Reading a nanobody interface on bacterial nucleoside 2-deoxyribosyltransferase

A leucine on a helix, flanked by charged residues, marked the site where this nanobody was modelled on bacterial nucleoside 2-deoxyribosyltransferase. Nothing was measured at the bench: every structure and outcome here was computed.

Target sequence: MAKNKVIYLSGPIMDEHLGEARAWREKAKELLRGEFKLLDPMRRKFEDHQVDSSNEIVEFDLQDIRDADIILVNYNKPSIGTSMEVFYAAHNLGKFVVAFSPFEFKDCSPWMVRYCTKILPSLESSCSYIINHFSSDIDRYE

Starting nanobody: QVQLVESGGGLVQAGGSLRLSCAASGSTSNIAFMGWYRQAPGKQRELVAAIFKSGKINYADSVKGRFTLSRDNAKNTVYLQMNSLKPEDTAVYYCNVLKDKIYWGQGTQVTVSS

The two are predicted to dock like this:
């Protein structure tokens, strides 16, 4: 029995850029929901941050990565947290990592080249790649 | 390049039905999904229904049970059967496909009168 593959939405979540962080994740859900289950770390928003709350956020995000089959990475801006998530997902767990970046492949960090399964130019092309790679045509399975 | 041709919109009384169609032509290999969005005046465009290449269908909650999306692979065409129409379904309906990017149709007006 096949169940929906799970996609974790990795990317920067900074207070001054919450609108951007939310917008691409909502678009990804719109394009992928129905075929895939989405794990969005922003679902756990906290109004205030405490030392324990920060540790809990990280631990929950790491658990989401462990639970995911696919990591979709917004690499428009490098960030420490996103880079650590890519490393953990790829190096430690062998997850399928698809990143989108506005930069040419040759201009990407060697770390991202080494650990991303695929680097594509946009969110839309990344979603299309995931759908085509993990979904079969409508023709019936035996 | 993908071209989209929409048809089937119009004016209908509440409780009535309409069938929208959208045919894709041009470079149609590796289409990830085809579907419909709608936009009412003063509101943001929203997903109505989309069919993935796998055959799975994503419906908006507001249309589940009333709208049925189907696909004719031989013609690269999707159909949206809209039953039990309500005034709140009034909008411009846009066909789209996801391939290397999102391609949009020009839109067709659906108006549901009380």
């Amino acid at each position: 029995m096949a169940k929906n593959k799970v996609i974790y939405l990795s990317g920067p979540i900074m207070d001054e850029h919450l609108g951007e962080a939310r917008a691409w994740r909502e678009k990804a859900k719109e394009l992928l929901r129905g075929e895939f289950k989405l794990l969005d770390p922003m679902r756990r928003k906290f109004e205030d941050h405490q030392v324990d709350s920060s540790n809990e956020i990280v631990e929950f995000d790491l658990q989401d990565i462990r639970d995911a089959d696919i990591i979709l990475v917004n690499y428009n801006k490098p960030s420490i947290g996103t880079s650590m998530e890519v490393f953990y997902a790829a190096h430690n767990l062998g997850k399928f990592v698809v990143a989108f970046s506005p930069f040419e492949f040759k201009d990407c960090s060697p770390w991202m080249v080494r650990y991303c399964t695929k680097i594509l130019p946009s969110l839309e092309s990344s979603c299309s790649y995931i759908i085509n790679h993990f979904s079969s045509d409508i023709d019936r399975y035996e | 390049q993908v071209q989209l041709v929409e048809s089937g919109g119009g004016l209908v009384q509440a409780g009535g039905s309409l069938r929208l169609s959208c045919a894709a032509s041009g470079s149609t290999s590796n289409i990830a999904f085809m579907g419909w969005y709608r936009q009412a005046p003063g509101k943001q465009r929203e997903l109505v229904a989309a069919i993935f290449k796998s055959g799975k269908i994503n419906y908006a909650d507001s249309v589940k049970g009333r709208f049925t999306l189907s696909r004719d692979n031989a013609k690269n065409t999707v159909y949206l059967q809209m039953n039990s129409l309500k005034p709140e379904d009034t909008a411009v309906y846009y066909c789209n496909v996801l391939k290397d990017k999102i391609y949009w149709g020009q839109g067709t007006q659906v108006t549901v009168s009380s």

Numbering ran sequentially along each chain, not by an antibody scheme. That leucine, target Leu31, lay near a loop carrying Arg33, Gly34 and Glu35 and a second helix carrying Glu124, Ser128, Ile131 and Asn132. Each candidate was built on the best design so far, the template, and compared with it.

The first candidate combined F52W and S54Y in CDR2. Binder Phe52 had rested against target Leu31 through Glu35 and Ile131, while Ser54 hydrogen-bonded to Glu35. Carrying both, the modelled complex appeared far less stable than the template. Trp52 bonded to the backbone of target Leu31 but left Leu32 and Arg33, and Tyr54 traded the Glu35 bond for packing against Ser135 and Ser136. Either loss could have mattered.

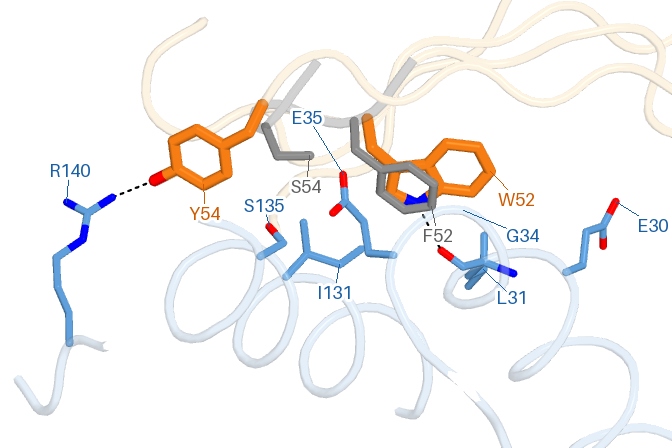
F52W and S54Y, with old side chains gray, new ones orange and target residues, including Leu31, Glu35, Ile131 and Ser135, blue. These views use one predicted model apiece and draw its polar contacts as dashes; the discussion ignores those that don't recur across predictions.

F52L exchanged that same ring, which bridged both target helices and the loop, for a branched side chain. Predicted binding was far lower. Leu52 reached only target Ile131, suggesting that hydrophobicity was insufficient without the ring's reach and flat face.

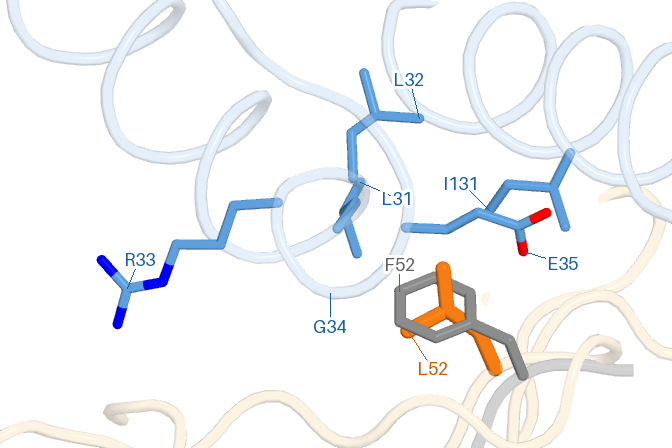
F52L beside target Leu31 through Glu35 and Ile131.

D100K reversed the charge of a CDR3 residue that had only grazed target Ser122, Glu124 and Ser125. The computed result was a large loss. Lys100 stayed peripheral, now also brushing Ser128, and binder Lys53 stopped packing against target Asp137. These small changes did not explain the drop.

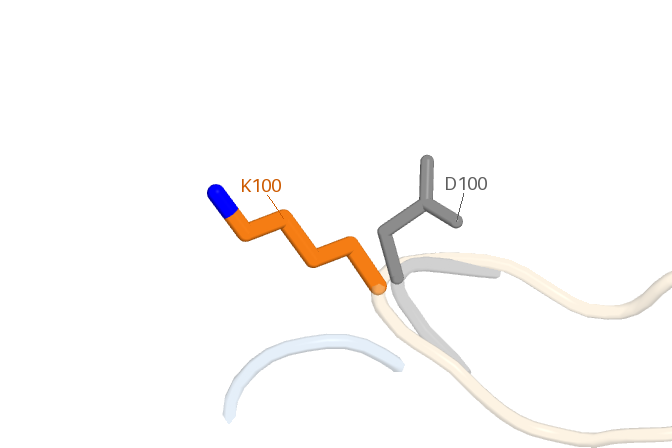
D100K, with no target residue near enough to draw.

F52K put a flexible, charged chain where the ring had met target Leu31, Leu32 and Ile131. Predicted binding went down sharply. The candidate could not be placed reliably, so its contacts were unknown. Lysine probably made a poor substitute for a flat, nonpolar surface.

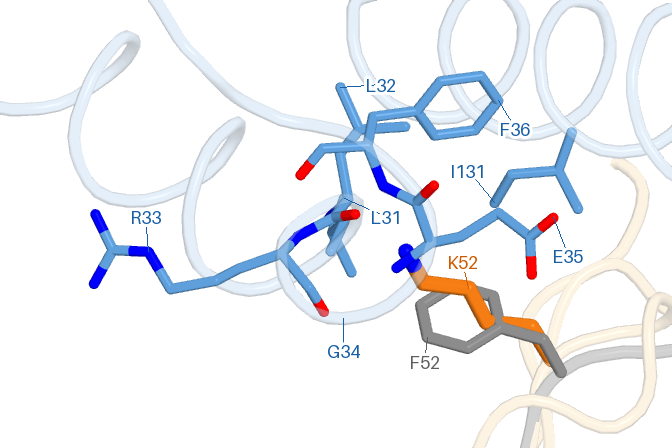
F52K laid onto the template's pose, near target Leu31, Glu35 and Ile131.

I31E came together with F52W. Binder Ile31, in CDR1, had just brushed target Asn132, while Phe52 occupied the patch between Leu31 and Ile131. With this pair, the complex was predicted to be far less stable. No trustworthy pose emerged. Both tryptophan candidates had now fared badly, though each carried a second replacement that could share the blame.

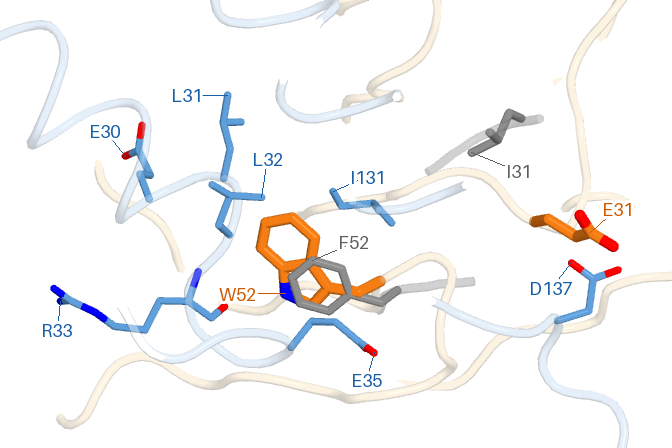
I31E and F52W laid onto the template's pose, with target Leu31, Glu35, Ile131 and Asp137.

L98F enlarged a CDR3 residue that had leaned on target Glu124 and Ser128. Expected binding was much lower. The placement was too uncertain to read contacts from, but a rigid ring may have been too bulky to lie against that helix as leucine did.

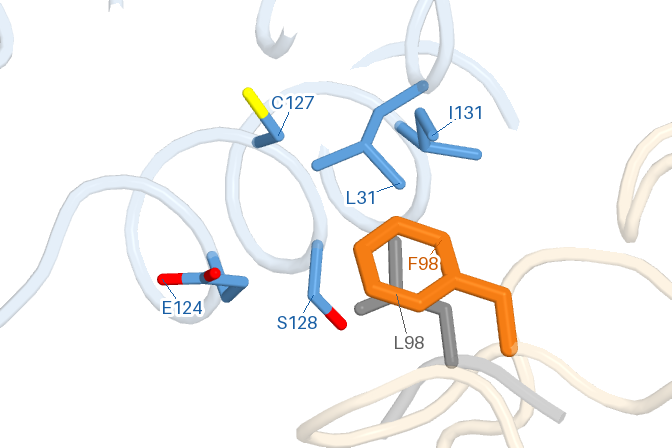
L98F among target Leu31, Glu124, Cys127, Ser128 and Ile131.

F52D and K99Y changed the CDR2 ring and a CDR3 residue whose backbone had bonded to target Ser128. The prediction was a heavy loss of binding, with no dependable pose. A short carboxylate near the target's leucines and Glu35 seemed a likely liability, although its effect could not be separated from the tyrosine's.

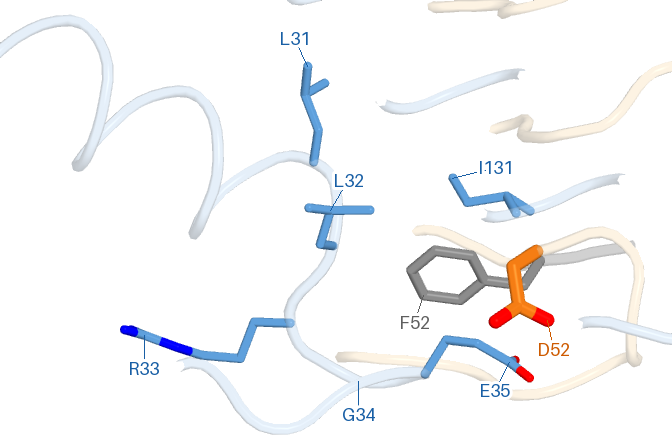
F52D laid onto the template's pose, beside target Leu31 through Glu35 and Ile131.

N30L was paired with L98Y. Binder Asn30 had made a backbone hydrogen bond to target Asn132, and Leu98 sat against Glu124 and Ser128. Computed binding fell steeply, and the nanobody's position was unresolved. This agreed with the idea that a ring crowded position 98, but N30L might also have disturbed CDR1.

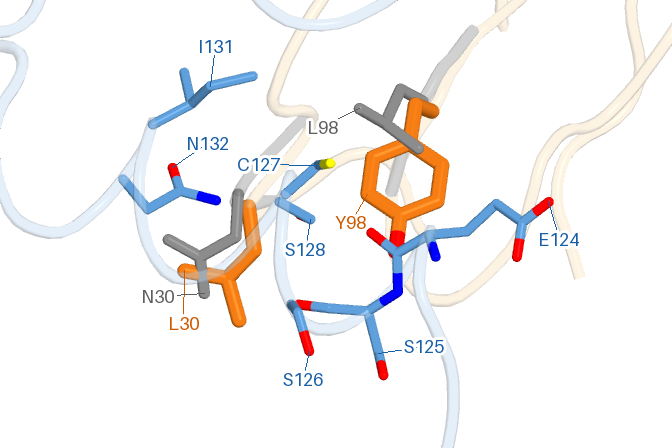
N30L and L98Y laid onto the template's pose, with target Glu124, Ser128 and Asn132.

A32D replaced a CDR1 methyl group tucked against target Ser128 and Ile131. With aspartate there, the modelled complex appeared far less stable. It had no reliable pose. The alanine probably occupied a close fit with little room for a larger, polar group.

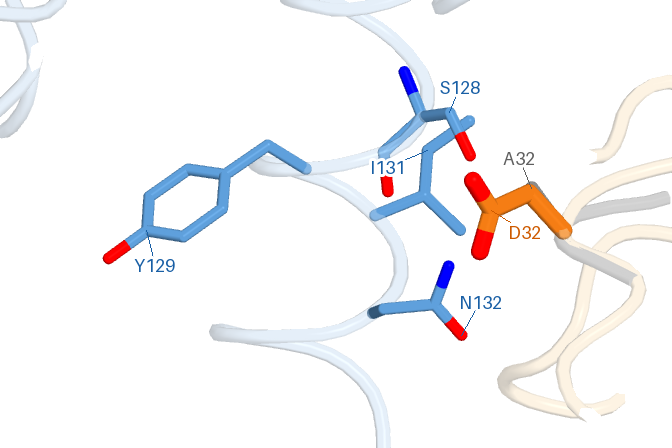
A32D laid onto the template's pose, near target Ser128, Ile131 and Asn132.

G55V added a side chain to a CDR2 glycine that had scarcely reached target Ile138. Predicted binding was far lower. Val55 made no consistent contact. Binder Leu98 gained target Cys127, but CDR2 loosened: Phe52 lost packing with target Leu32, Lys53 with Asp137 and Asn58 with Arg33. Glycine may have allowed a turn that the branched valine resisted.

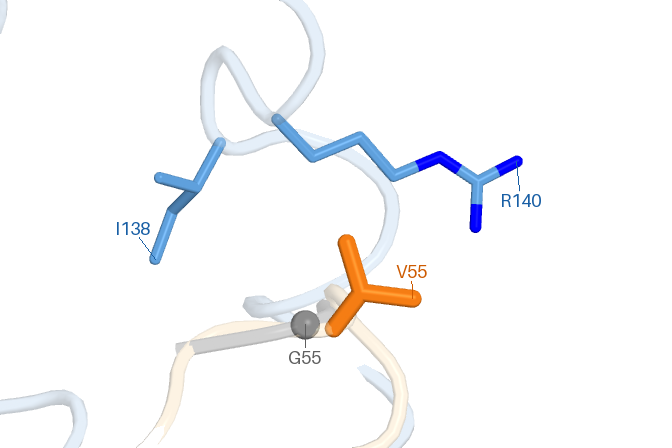
G55V with target Ile138 and Arg140.

I31F placed a ring where the binder's isoleucine had lightly touched target Asn132. The computed outcome was a large loss. Phe31 touched Asn132 just as lightly, while binder Lys53 lost its packing against Asn132 and Asp137. The effect may have been indirect, passed from CDR1 to the neighbouring loop.

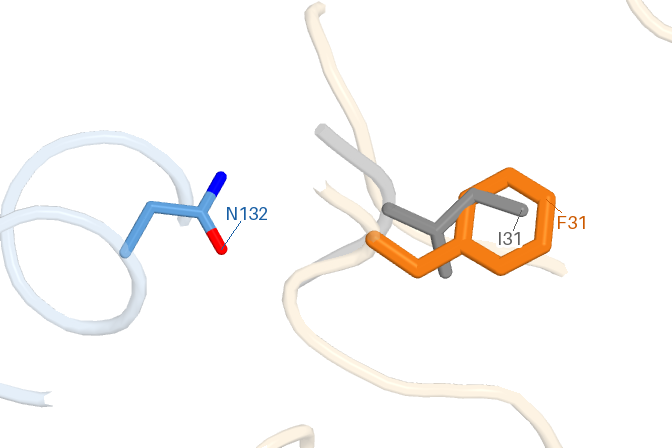
I31F beside target Asn132.

F33M and K56R were tried together. Binder Phe33 had lain against target Leu31, and Lys56 had bonded to Asn4 while resting on Glu35. Predicted binding went up, and this candidate became the template. Met33 kept the Leu31 contact. Arg56 kept the lysine's contacts and added a salt bridge to Glu35 and a hydrogen bond to its backbone, although binder Lys53 lost packing against target Asp137. Arginine's extra hydrogen-bond donors offered a plausible explanation, but neither replacement was tested alone.

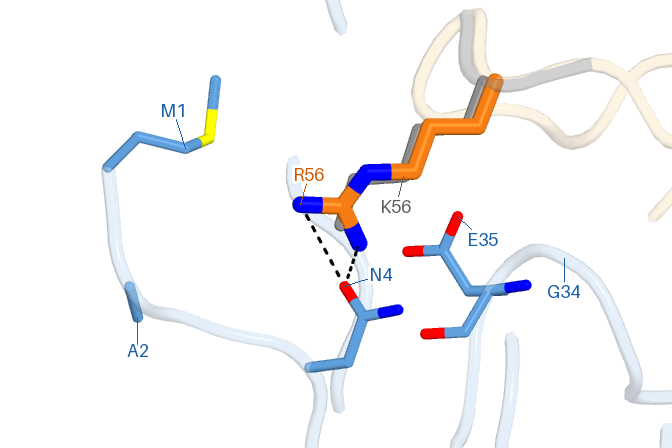
K56R with target Met1, Ala2, Asn4, Gly34 and Glu35.

F52L was then made on the new template, where Phe52 still spanned target Leu31 through Glu35 and Ile131. The modelled complex appeared far less stable. Leu52 again kept only Ile131, binder Lys53 lost its packing there, and Asn58 lost its bond to the backbone of target Arg33. The added contacts nearby apparently could not compensate for the ring.

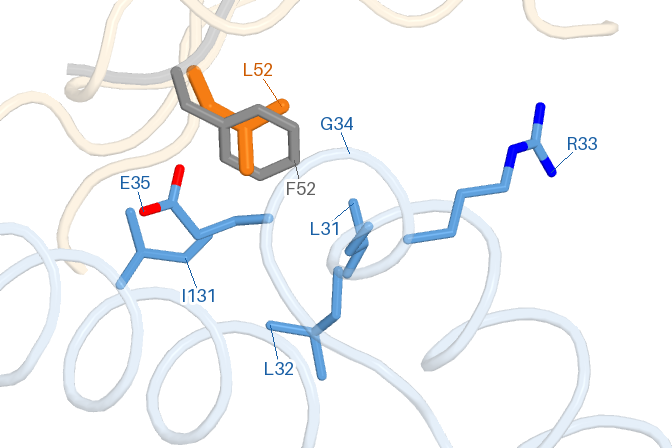
F52L with target Leu31, Leu32, Glu35 and Ile131.

D100G removed a side chain that, in this template, only skimmed target Ser125. Expected binding was lower. Gly100 made backbone hydrogen bonds to Ser125 and Ser128, and binder Leu98 reached target Cys127, but Lys99 lost its bond to Ser128 and Lys53 its packing against Ile131. Since lysine had also scored poorly here, the aspartate may have helped hold CDR3 in shape.

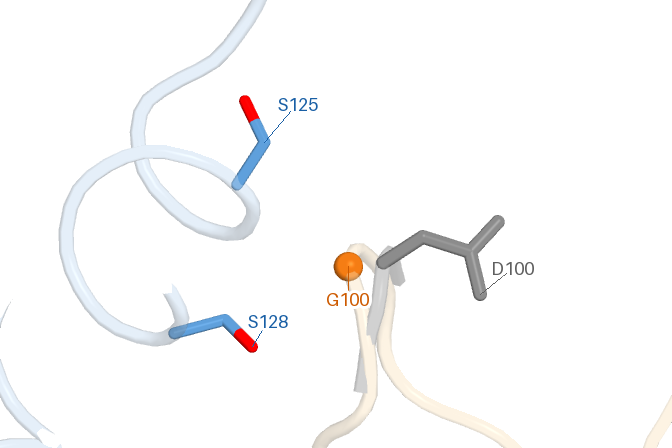
D100G beside target Ser125 and Ser128.

M33R changed the binder methionine lying against target Leu31. The prediction was a gain, and the candidate became the template. The new arginine still lay against Leu31 and also hydrogen-bonded to the backbones of target Glu30 and Leu31, while binder Lys53 slipped off Ile131. Its aliphatic stem probably preserved the nonpolar contact while its tip satisfied carbonyls at the end of the helix.

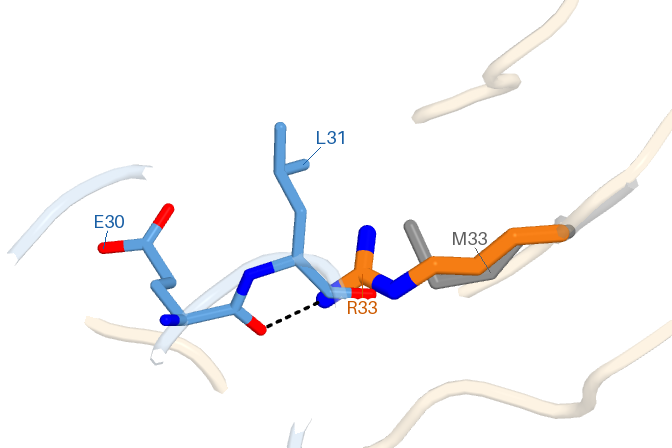
M33R with target Glu30 and Leu31.

A32N put a neutral amide in place of the binder methyl that met target Ser128 and Ile131. Predicted binding dropped greatly. The pose shifted and Asn32 found no lasting contact. Binder Asn30 lost its bond to target Asn132, Arg56 its bond to the Glu35 backbone, and Leu98 its packing against Glu124. Taken with A32D, this pointed to size or polarity rather than charge alone.

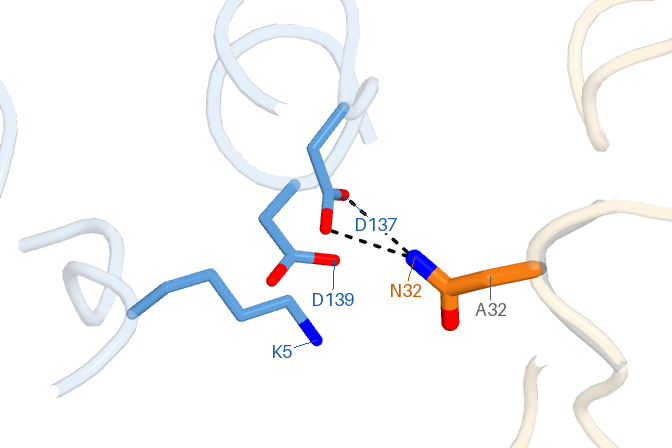
A32N, with the template laid onto the new pose, near target Lys5, Asp137 and Asp139.

The best design was the M33R candidate, which differed from the start by F33R and K56R. Its predicted binding was far better than the starting nanobody's, and its interface was modelled with confidence.

Final nanobody: QVQLVESGGGLVQAGGSLRLSCAASGSTSNIARMGWYRQAPGKQRELVAAIFKSGRINYADSVKGRFTLSRDNAKNTVYLQMNSLKPEDTAVYYCNVLKDKIYWGQGTQVTVSS

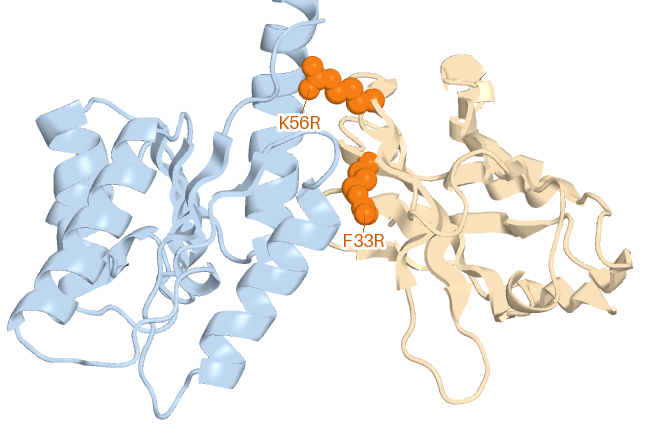
The final complex, with the target pale blue, the binder pale orange and the F33R and K56R side chains as orange spheres.

The predictions favored a close-fitting nonpolar core: binder Phe52 spanning target Leu31 through Glu35 and Ile131, a small Ala32 against Ser128 and Ile131, and aliphatic Leu98 and Ile102 against Glu124. Around it they favored long hydrogen-bond donors able to reach the target's backbone. Binder Arg33 did so at Glu30 and Leu31, and Arg56, whose separate contribution remained untested, did so at Ala2 and Glu35 while also bonding to Asn4. Further hydrogen bonds ran from binder Tyr37 to target Glu30, Ser54 to Glu35, Asn58 to the Arg33 backbone, Lys53 and the Asn30 backbone to Asn132, and the Lys99 backbone to Ser128.

In the binder, the predictions argued against every tested substitute for Phe52, against larger polar groups at 32 and against rings at 98. They also favored keeping Ile31, Gly55 and Asp100, where replacements were costly even though the original residues hardly met the target.